The target is the regulatory protein ArsR from Alphaproteobacteria.

Target sequence: MQSALTLLSALAEPTRLAAVRLLWDGHEHCVCELVRVLGVTQSRMSRHMAVLKQAGVVVDRRDAQWVRYRRNPELPAEQATIINAVLTTLDASSNRRAA

Starting antibody Fv, each chain numbered sequentially: VH: QVQLQQSGPELVKPGASVKMSCKASGYTFTDYDIGWVKQRTGQGLEWIGEIDPYDGYTYYNEKFKDKATLTADKSSNTAYMQLSSLTSEDSAVYFCARLKDPTGKSLGYWGQGTTVTVSS VL: DIELTQSPASLSASVGETVTITCRASGNIGEELAWYQQKQGKSPQLLVYKASSLADGVPSRFSGSGSGTQYSLKINSLQPEDFGSYYCQHGEFPPKITFGGGTKLEIK

This is the structural model for those sequences.
């Protein structure tokens, strides 16, 4: 299915995956925080977030000169499961190394 | 220190094209966009656009999208701007500039400017 | 799109005077406003960023202030080297930069 490939392609980039991990706390985050924490230029962050938004992974809201992002609350259940599994895999790898 | 060194003045005829350069030093070239600014004699500043040297992606002011073409060469740490179909309206000083830091919007570093004169 | 309106367009003042230049934004710009000085024949130089922070090496007689849509640059005790043009500037995400129309500061 076209939607599954779109989702997988959107997640298959280190900056986008790190952004999703930050946004999955359920809170709204300013793109300025994403730029600071992830260490990429504003122009690159803009393009990454556009890919995630087009894939339906995140939604946005303008806030003066900045944009705020959050996970898409209307994400289909199958896609949410895929994203959660990917994030769990990252946490499991982290926990194994820390342990 | 961060420096942006621009190419020398250009005298060109109407209808021609011109390509100018902005050589960056003192920082990692691909870590910052290079912006371009136009100033006609006795006039204010106009943002033309900017380029991300990492992958060549550009943002243009709508006014200049059919006039200016921005490129960058990572191997020489040089950004370029080409102006096409020149008219007297294009006679100006053109500056390249870089952000002061990555989380703000202020232009902390400026080239010395390239003067373009379009003569009939 | 945000527009920046500077006033005055020109200003005459004497050495030792204090002047204020204003910049009005057509909408809230979140204090992402910079001020530049440009001397004739030279590049602009950053004076103030984020509305009120002085750039490195800028004398303390310069100060920026403002919030929302109203911003000011104040120059105390003018020196001969302060005469020239001043521009405000805002930028936004995704990348877009807008300049004010400028203020020319001339010796009286």
């Amino acid at each position: 299915m076209q939607s599954a490939l779109t989702l997988l392609s959107a997640l298959a980039e280190p900056t986008r995956l790190a952004a999703v991990r930050l946004l999955w706390d359920g809170h709204e985050h300013c793109v300025c925080e994403l730029v600071r924490v992830l260490g990429v230029t504003q122009s690159r962050m803009s393009r990454h977030m556009a890919v995630l938004k087009q894939a339906g992974v995140v939604v946005d809201r303008r806030d003066a000169q900045w944009v705020r992002y959050r996970r898409n609350p209307e994400l289909p259940a199958e896609q949410a499961t895929i994203i959660n599994a990917v994030l769990t895999t990252l946490d499991a790898s982290s926990n194994r190394r820390a342990a | 220190q961060v420096q942006l060194q621009q190419s020398g003045p250009e005298l060109v005829k109407p209808g021609a094209s011109v390509k100018m350069s902005c050589k960056a030093s003192g920082y990692t070239f691909t870590d910052y966009d290079i912006g371009w600014v136009k100033q006609r004699t006795g006039q204010g500043l106009e943002w033309i656009g900017e380029i991300d040297p990492y992958d060549g992606y550009t943002y243009y002011n709508e006014k200049f999208k059919d006039k200016a073409t921005l490129t960058a060469d990572k191997s020489s740490n040089t950004a370029y701007m080409q102006l096409s179909s020149l008219t007297s309206e294009d006679s100006a000083v053109y500056f390249c500039a870089r952000l002061k830091d990555p989380t703000g919007k202020s232009l902390g570093y400026w080239g010395q400017g390239t003067t373009v004169t379009v003569s009939s | 799109d945000i527009e920046l309106t500077q006033s005055p367009a020109s200003l005459s003042a004497s050495v030792g005077e204090t002047v204020t230049i204003t910049c009005r934004a057509s909408g809230n710009i979140g204090e992402e406003l910079a001020w530049y000085q440009q001397k004739q024949g030279k590049s602009p130089q950053l004076l103030v960023y984020k509305a009120s922070s002085l750039a490195d090496g800028v004398p303390s007689r310069f100060s920026g202030s403002g919030s929302g849509t109203q911003y000011s640059l104040k120059i105390n005790s003018l020196q001969p080297e302060d005469f020239g043009s001043y521009y405000c500037q805002h930028g936004e995400f995704p990348p877009k930069i807008t300049f004010g129309g400028g203020t020319k500061l001339e010796i009286k």

All structures and effects on binding described here come from computation, not from experiment.

## Variant 1

Problem: What happens with heavy p.Tyr57Arg in CDR-H2 and light p.Phe93Ile in CDR-L3?

Solution: Predicted binding is far weaker than at the start, and the complex cannot be modelled reliably. Heavy Tyr57 lay against target Arg47, which another arginine might repel. Light Phe93 nestled among target Val31, Gln42, Met45, Ser46, Trp66 and Val67, a space that branched isoleucine may fill poorly.

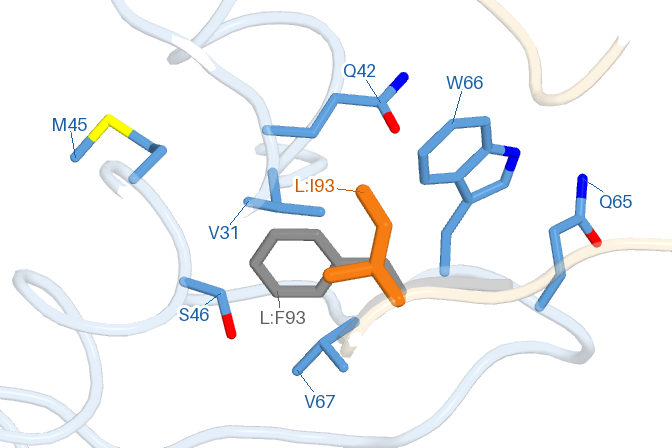
Light p.Phe93Ile (old side chain gray, new orange) is shown with target residues (blue) including Val31, Gln42 and Trp66. These views use one predicted model apiece and draw its polar contacts as dashes; the discussion ignores those that don't recur across predictions.

## Variant 2

Problem: How do heavy p.Asp52Leu and p.Tyr54Trp, both in CDR-H2, fare?

Solution: They rank far lower than the start, with no dependable pose. Heavy Asp52 hydrogen-bonded to target Ser43 and formed a salt bridge with Arg47; leucine can do neither. Tryptophan also adds bulk where heavy Tyr54 met target Arg44.

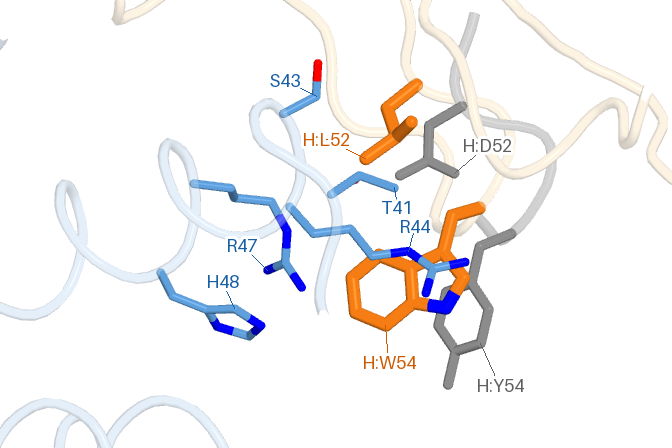
Heavy p.Asp52Leu and p.Tyr54Trp are shown near target Ser43, Arg44 and Arg47.

## Variant 3

Problem: What follows from heavy p.Tyr57Ile with light p.Pro94Thr in CDR-L3?

Solution: The pair is predicted to weaken binding relative to the start. Heavy Ile57 still touches target Arg47, but light Thr94 gives up proline's contact with target Ser46 and only grazes Arg62. Some contacts form elsewhere, while heavy Tyr59 loses its hydrogen bond to the target Ser43 backbone. Proline's rigidity may help shape CDR-L3.

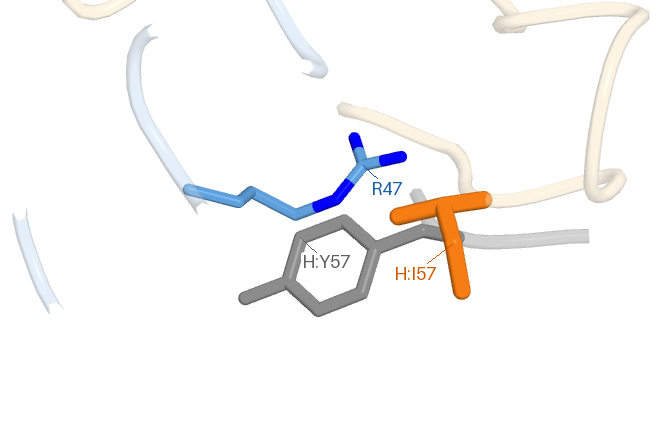
Heavy p.Tyr57Ile is shown beside target Arg47.

## Variant 4

Problem: What about heavy p.Gly104Asn in CDR-H3 with light p.Pro94Asn?

Solution: This variant ranks lower than the start. Heavy Asn104 keeps the backbone hydrogen bond to target Gln42, and light Asn94 turns a packing contact with target Ser46 into a hydrogen bond. However, light Phe93 loses its backbone bond to target Arg62, and CDR-H3 loses packing against target Arg36 and Gln42. The new bonding may not repay the disturbance to neighbors.

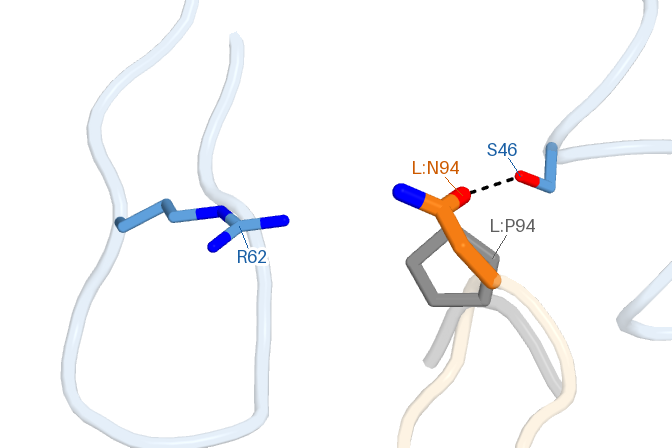
Light p.Pro94Asn is shown with target Ser46 and Arg62.

## Variant 5

Problem: How does CDR-H2 respond to heavy p.Asp52Tyr and p.Tyr57Glu?

Solution: Predicted binding is much weaker than at the start, and the binder's placement is uncertain. Heavy Asp52 and Tyr57 both met target Arg47. Exchanging acid and ring preserves the net charge, but probably not the geometry this arginine needs.

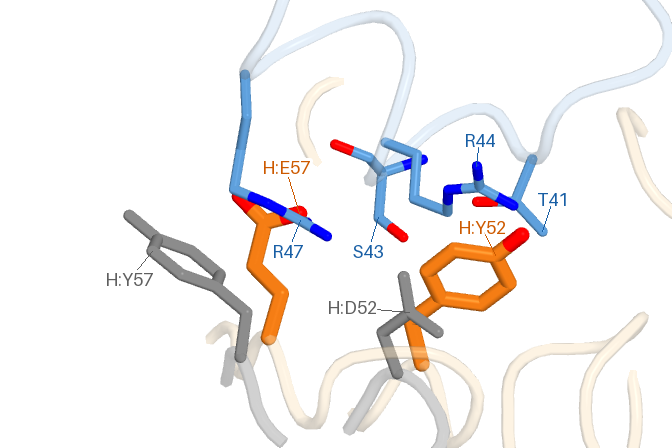
Heavy p.Asp52Tyr and p.Tyr57Glu are laid onto the earlier design's pose near target Ser43, Arg44 and Arg47.

## Variant 6

Problem: What comes of light p.Gly30Met in CDR-L1 and light p.Phe93Gly?

Solution: The variant ranks far below the start and yields no trustworthy complex. Glycine removes the ring at light 93 and may loosen a backbone that hydrogen-bonded to target Arg62 and Gln65. Methionine adds bulk where light Gly30 skimmed target Ala64 and Gln65.

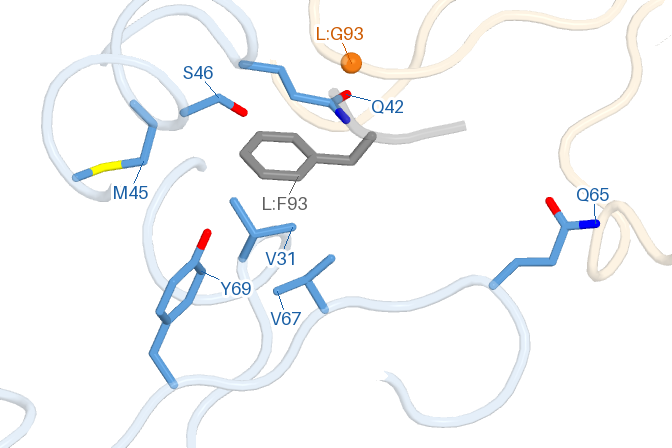
Light p.Phe93Gly is shown with target residues including Val31, Met45 and Val67.

## Variant 7

Problem: What is the effect of heavy p.Lys105Met in CDR-H3 with light p.Phe93His?

Solution: The pair is predicted to strengthen binding and is carried forward as the best design so far. Heavy Lys105 hydrogen-bonded to target Gln42 and touched Trp66; methionine leaves Gln42 and rests against target Gln65 and Trp66. Light His93 retains phenylalanine's backbone bonds and its packing, except with target Met45, which suggests that a flat ring suits this site.

Hydrogen bonds also appear from heavy Tyr59 to target Arg47 and from the light Gly30 backbone to target Gln65. Neither substitution can take the credit alone.

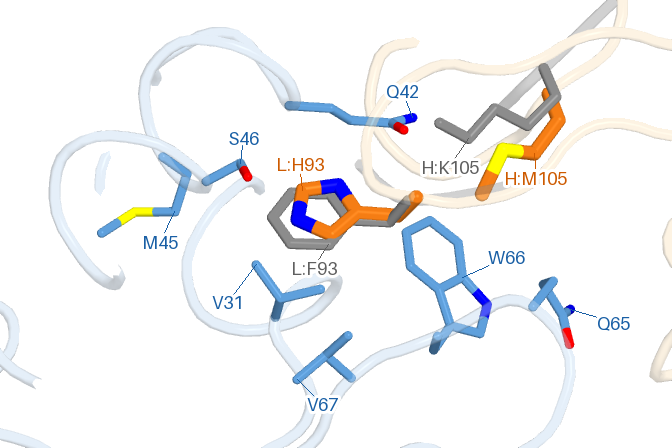
Light p.Phe93His and heavy p.Lys105Met are shown with target residues including Gln42, Gln65 and Trp66.

## Variant 8

Problem: How do light p.Asn28Phe in CDR-L1 and p.Gly91Tyr in CDR-L3 fare?

Solution: Predicted binding is weaker than for variant 7. Light Phe28, like the asparagine, stays at the fringe near target Ala64. Light Tyr91 reaches target Gln42, whereas glycine only brushed Gln65. Yet light Gly30 loses its bond to target Gln65, so the added bulk may displace CDR-L1.

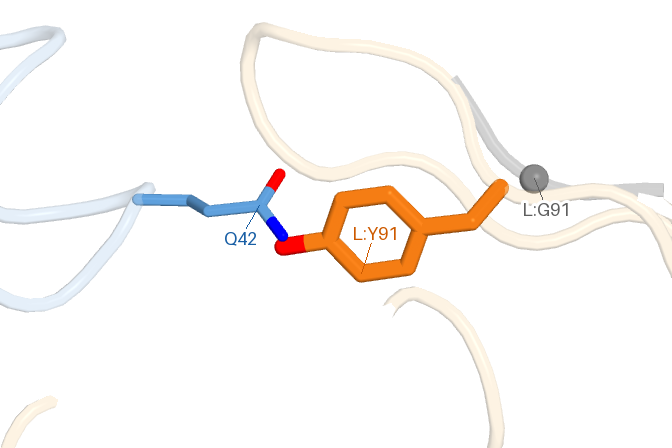
Light p.Gly91Tyr is shown beside target Gln42.

## Variant 9

Problem: What do heavy p.Gly104His and p.Met105Leu do in CDR-H3?

Solution: They rank lower than variant 7. Heavy Gly104 lightly touched target Gln42, while histidine finds no lasting partner. Heavy Leu105 keeps target Trp66 but loses Gln65, perhaps because branched leucine lacks methionine's reach and flexibility.

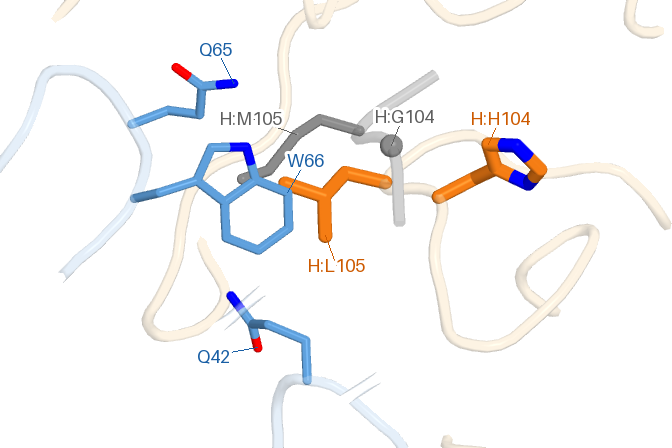
Heavy p.Met105Leu and p.Gly104His are shown with target Gln42, Gln65 and Trp66.

## Variant 10

Problem: What happens with heavy p.Asp31Ser in CDR-H1 and light p.Glu32Val in CDR-L1?

Solution: They are predicted to weaken binding greatly relative to variant 7. Heavy 31 remains marginal to target Thr41. Light Val32 still touches target Gln65 but cannot make glutamate's hydrogen bond to it. Light Gly30 also loses its bond there, and light His93 loses contact with target Val31 and Ser46. Polar contacts at target Gln65 may help seat the light chain.

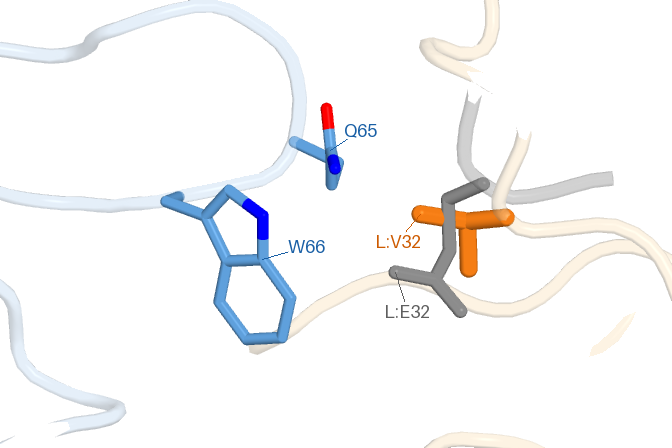
Light p.Glu32Val is shown with target Gln65 and Trp66.

## Variant 11

Problem: What results when heavy p.Tyr57Arg is paired with light p.Pro94Leu?

Solution: The variant ranks far lower than variant 7, with no reliable binding arrangement. A positive charge again replaces the ring beside target Arg47. Light Pro94 only skirted target Ser46 and Arg62, so any cost of leucine may lie in loop shape.

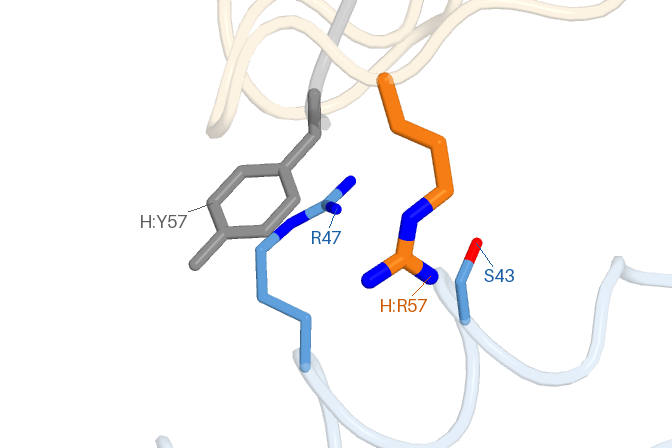
Heavy p.Tyr57Arg is shown with target Ser43 and Arg47.

## Variant 12

Problem: How do heavy p.Gly104Ser and light p.Gly30Thr compare with the glycines?

Solution: Predicted binding is weaker than for variant 7. Heavy Ser104 makes a backbone hydrogen bond to target Gln42, which the glycine only grazed, but light Thr30 loses the backbone bond to target Gln65. Contacts of heavy Tyr59 with target Arg47 and light His93 with target Val67 also lapse. These loops may need the backbone shapes that glycine allows.

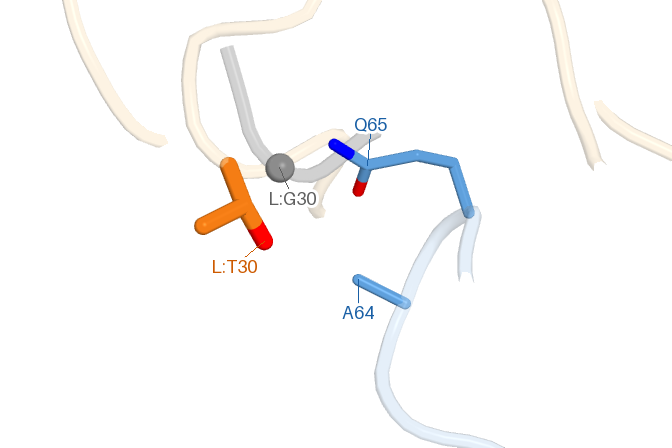
Light p.Gly30Thr is shown with target Ala64 and Gln65.

## Variant 13

Problem: What follows from heavy p.Asp52Glu with heavy p.Thr103Trp in CDR-H3?

Solution: They rank far below variant 7, and the pose is unresolved. Heavy Asp52 formed salt bridges with target Arg44 and Arg47; glutamate keeps the charge but may carry it too far. Tryptophan could also crowd target Arg36, Gln42 and Trp66, which heavy Thr103 just reached.

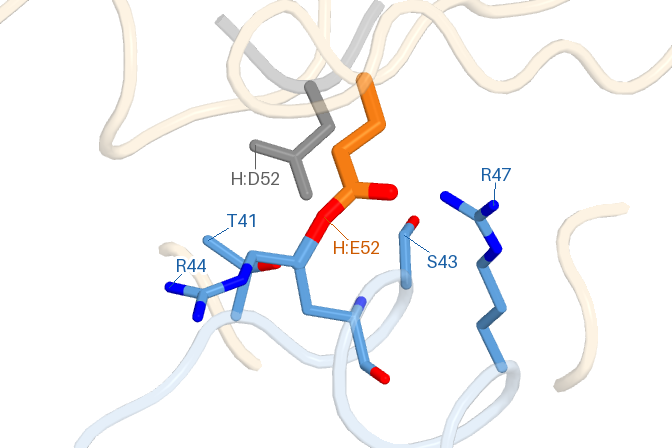
Heavy p.Asp52Glu is shown near target Ser43, Arg44 and Arg47.

## Variant 14

Problem: What is the effect of heavy p.Asp55Ile and p.Tyr57His in CDR-H2?

Solution: Predicted binding is much weaker than for variant 7, without a credible complex. Isoleucine cannot make the salt bridge from heavy Asp55 to target Arg47, and histidine offers that arginine a smaller ring than heavy Tyr57 did. Either change could be responsible.

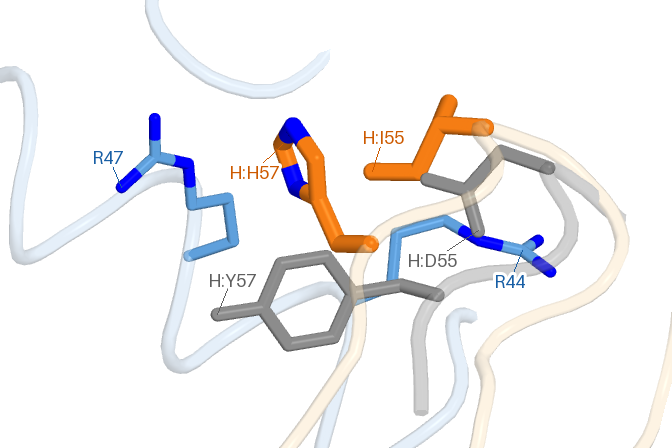
Heavy p.Tyr57His and p.Asp55Ile are shown with target Arg44 and Arg47.

## Variant 15

Problem: How do heavy p.Tyr32Phe in CDR-H1 and light p.Ile29Pro in CDR-L1 fare?

Solution: They rank higher than variant 7 and are both kept in the best design so far. Their own contacts do not explain this: before and after, heavy 32 only brushes target Thr41, and light 29 target Ala64 and Gln65. Elsewhere, light Glu32 gains packing against target Trp66 and light Glu92 a salt bridge with target Arg62, although light Gly30 loses its bond to target Gln65. Proline may reshape CDR-L1, but its effect is not isolated.

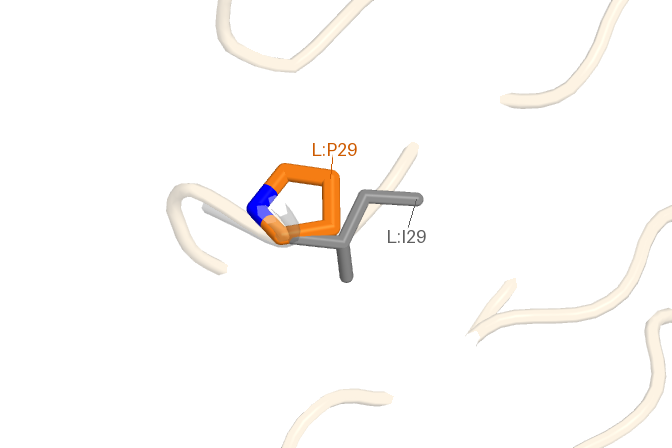
Light p.Ile29Pro is shown with no target residue close enough to be drawn.

## Variant 16

Problem: What comes of heavy p.Asp33Tyr in CDR-H1 with heavy p.Gly104Leu?

Solution: The pair is predicted to weaken binding sharply relative to variant 15, leaving the pose in doubt. Heavy Asp33 hydrogen-bonded to target Ser43, and the heavy Gly104 backbone to target Gln42. Larger side chains may obstruct this close approach to the target helix.

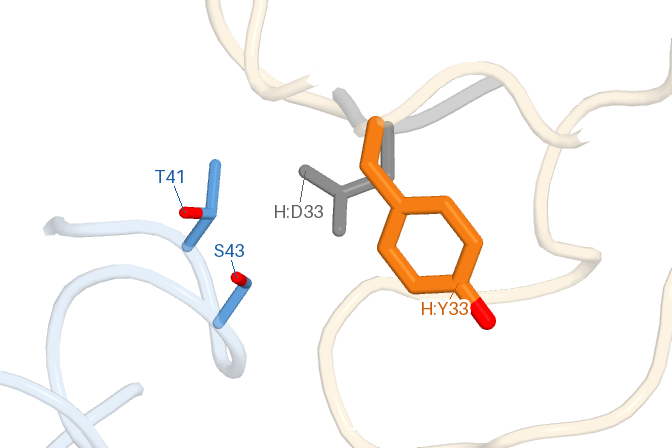
Heavy p.Asp33Tyr is shown with target Thr41 and Ser43.

## Variant 17

Problem: What happens with heavy p.Tyr54Glu and light p.Asn28Val?

Solution: Predicted binding is about unchanged, and variant 15 is retained. Heavy Tyr54 lay against target Arg44, which glutamate hardly reaches, though charge attraction might compensate. Light 28 stays peripheral to target Ala64, and light Glu92 loses its salt bridge with target Arg62.

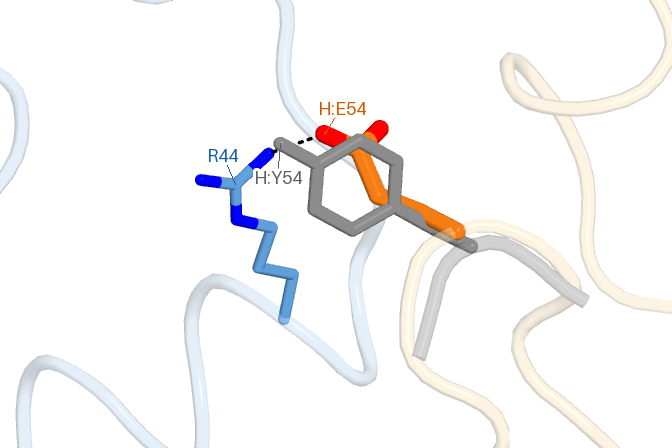
Heavy p.Tyr54Glu is shown beside target Arg44.

## What the target wants

The best design overall is variant 15, carrying heavy p.Tyr32Phe and p.Lys105Met with light p.Ile29Pro and p.Phe93His. It ranks far higher than the start, and its predicted interface is moderately confident.

Final sequence: VH: QVQLQQSGPELVKPGASVKMSCKASGYTFTDFDIGWVKQRTGQGLEWIGEIDPYDGYTYYNEKFKDKATLTADKSSNTAYMQLSSLTSEDSAVYFCARLKDPTGMSLGYWGQGTTVTVSS VL: DIELTQSPASLSASVGETVTITCRASGNPGEELAWYQQKQGKSPQLLVYKASSLADGVPSRFSGSGSGTQYSLKINSLQPEDFGSYYCQHGEHPPKITFGGGTKLEIK

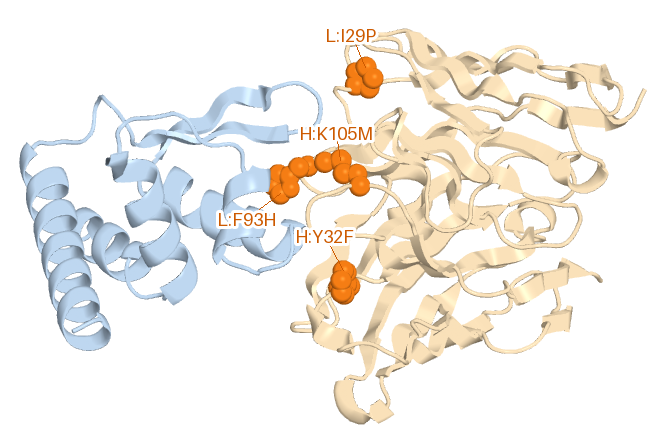
The final complex is shown with the target pale blue, the binder pale orange and side chains that differ from the start as orange spheres.

Along the target helix, the predictions favor short acids: heavy Asp33 for target Ser43, heavy Asp52 for target Arg44 and Arg47, and heavy Asp55 for target Arg47. Heavy Tyr57 and Tyr59 add packing and hydrogen bonding around that arginine, while the heavy Pro102 and Gly104 backbones bond to target Gln42.

Between the target's helices and strands, they favor a flat ring at light 93, histidine in the best design, against target Val31, Gln42, Ser46, Trp66 and Val67. Flexible, uncharged heavy Met105 and polar light Glu32 suit target Gln65 and Trp66, and acidic light Glu92 pairs with target Arg62.

Because substitutions come in pairs, individual preferences remain inferences. Still, the predictions argue against removing the aspartates or the ring at light 93, replacing heavy Tyr57 or light Pro94, putting valine at light 32, and enlarging the glycines at heavy 104, light 30 and light 91.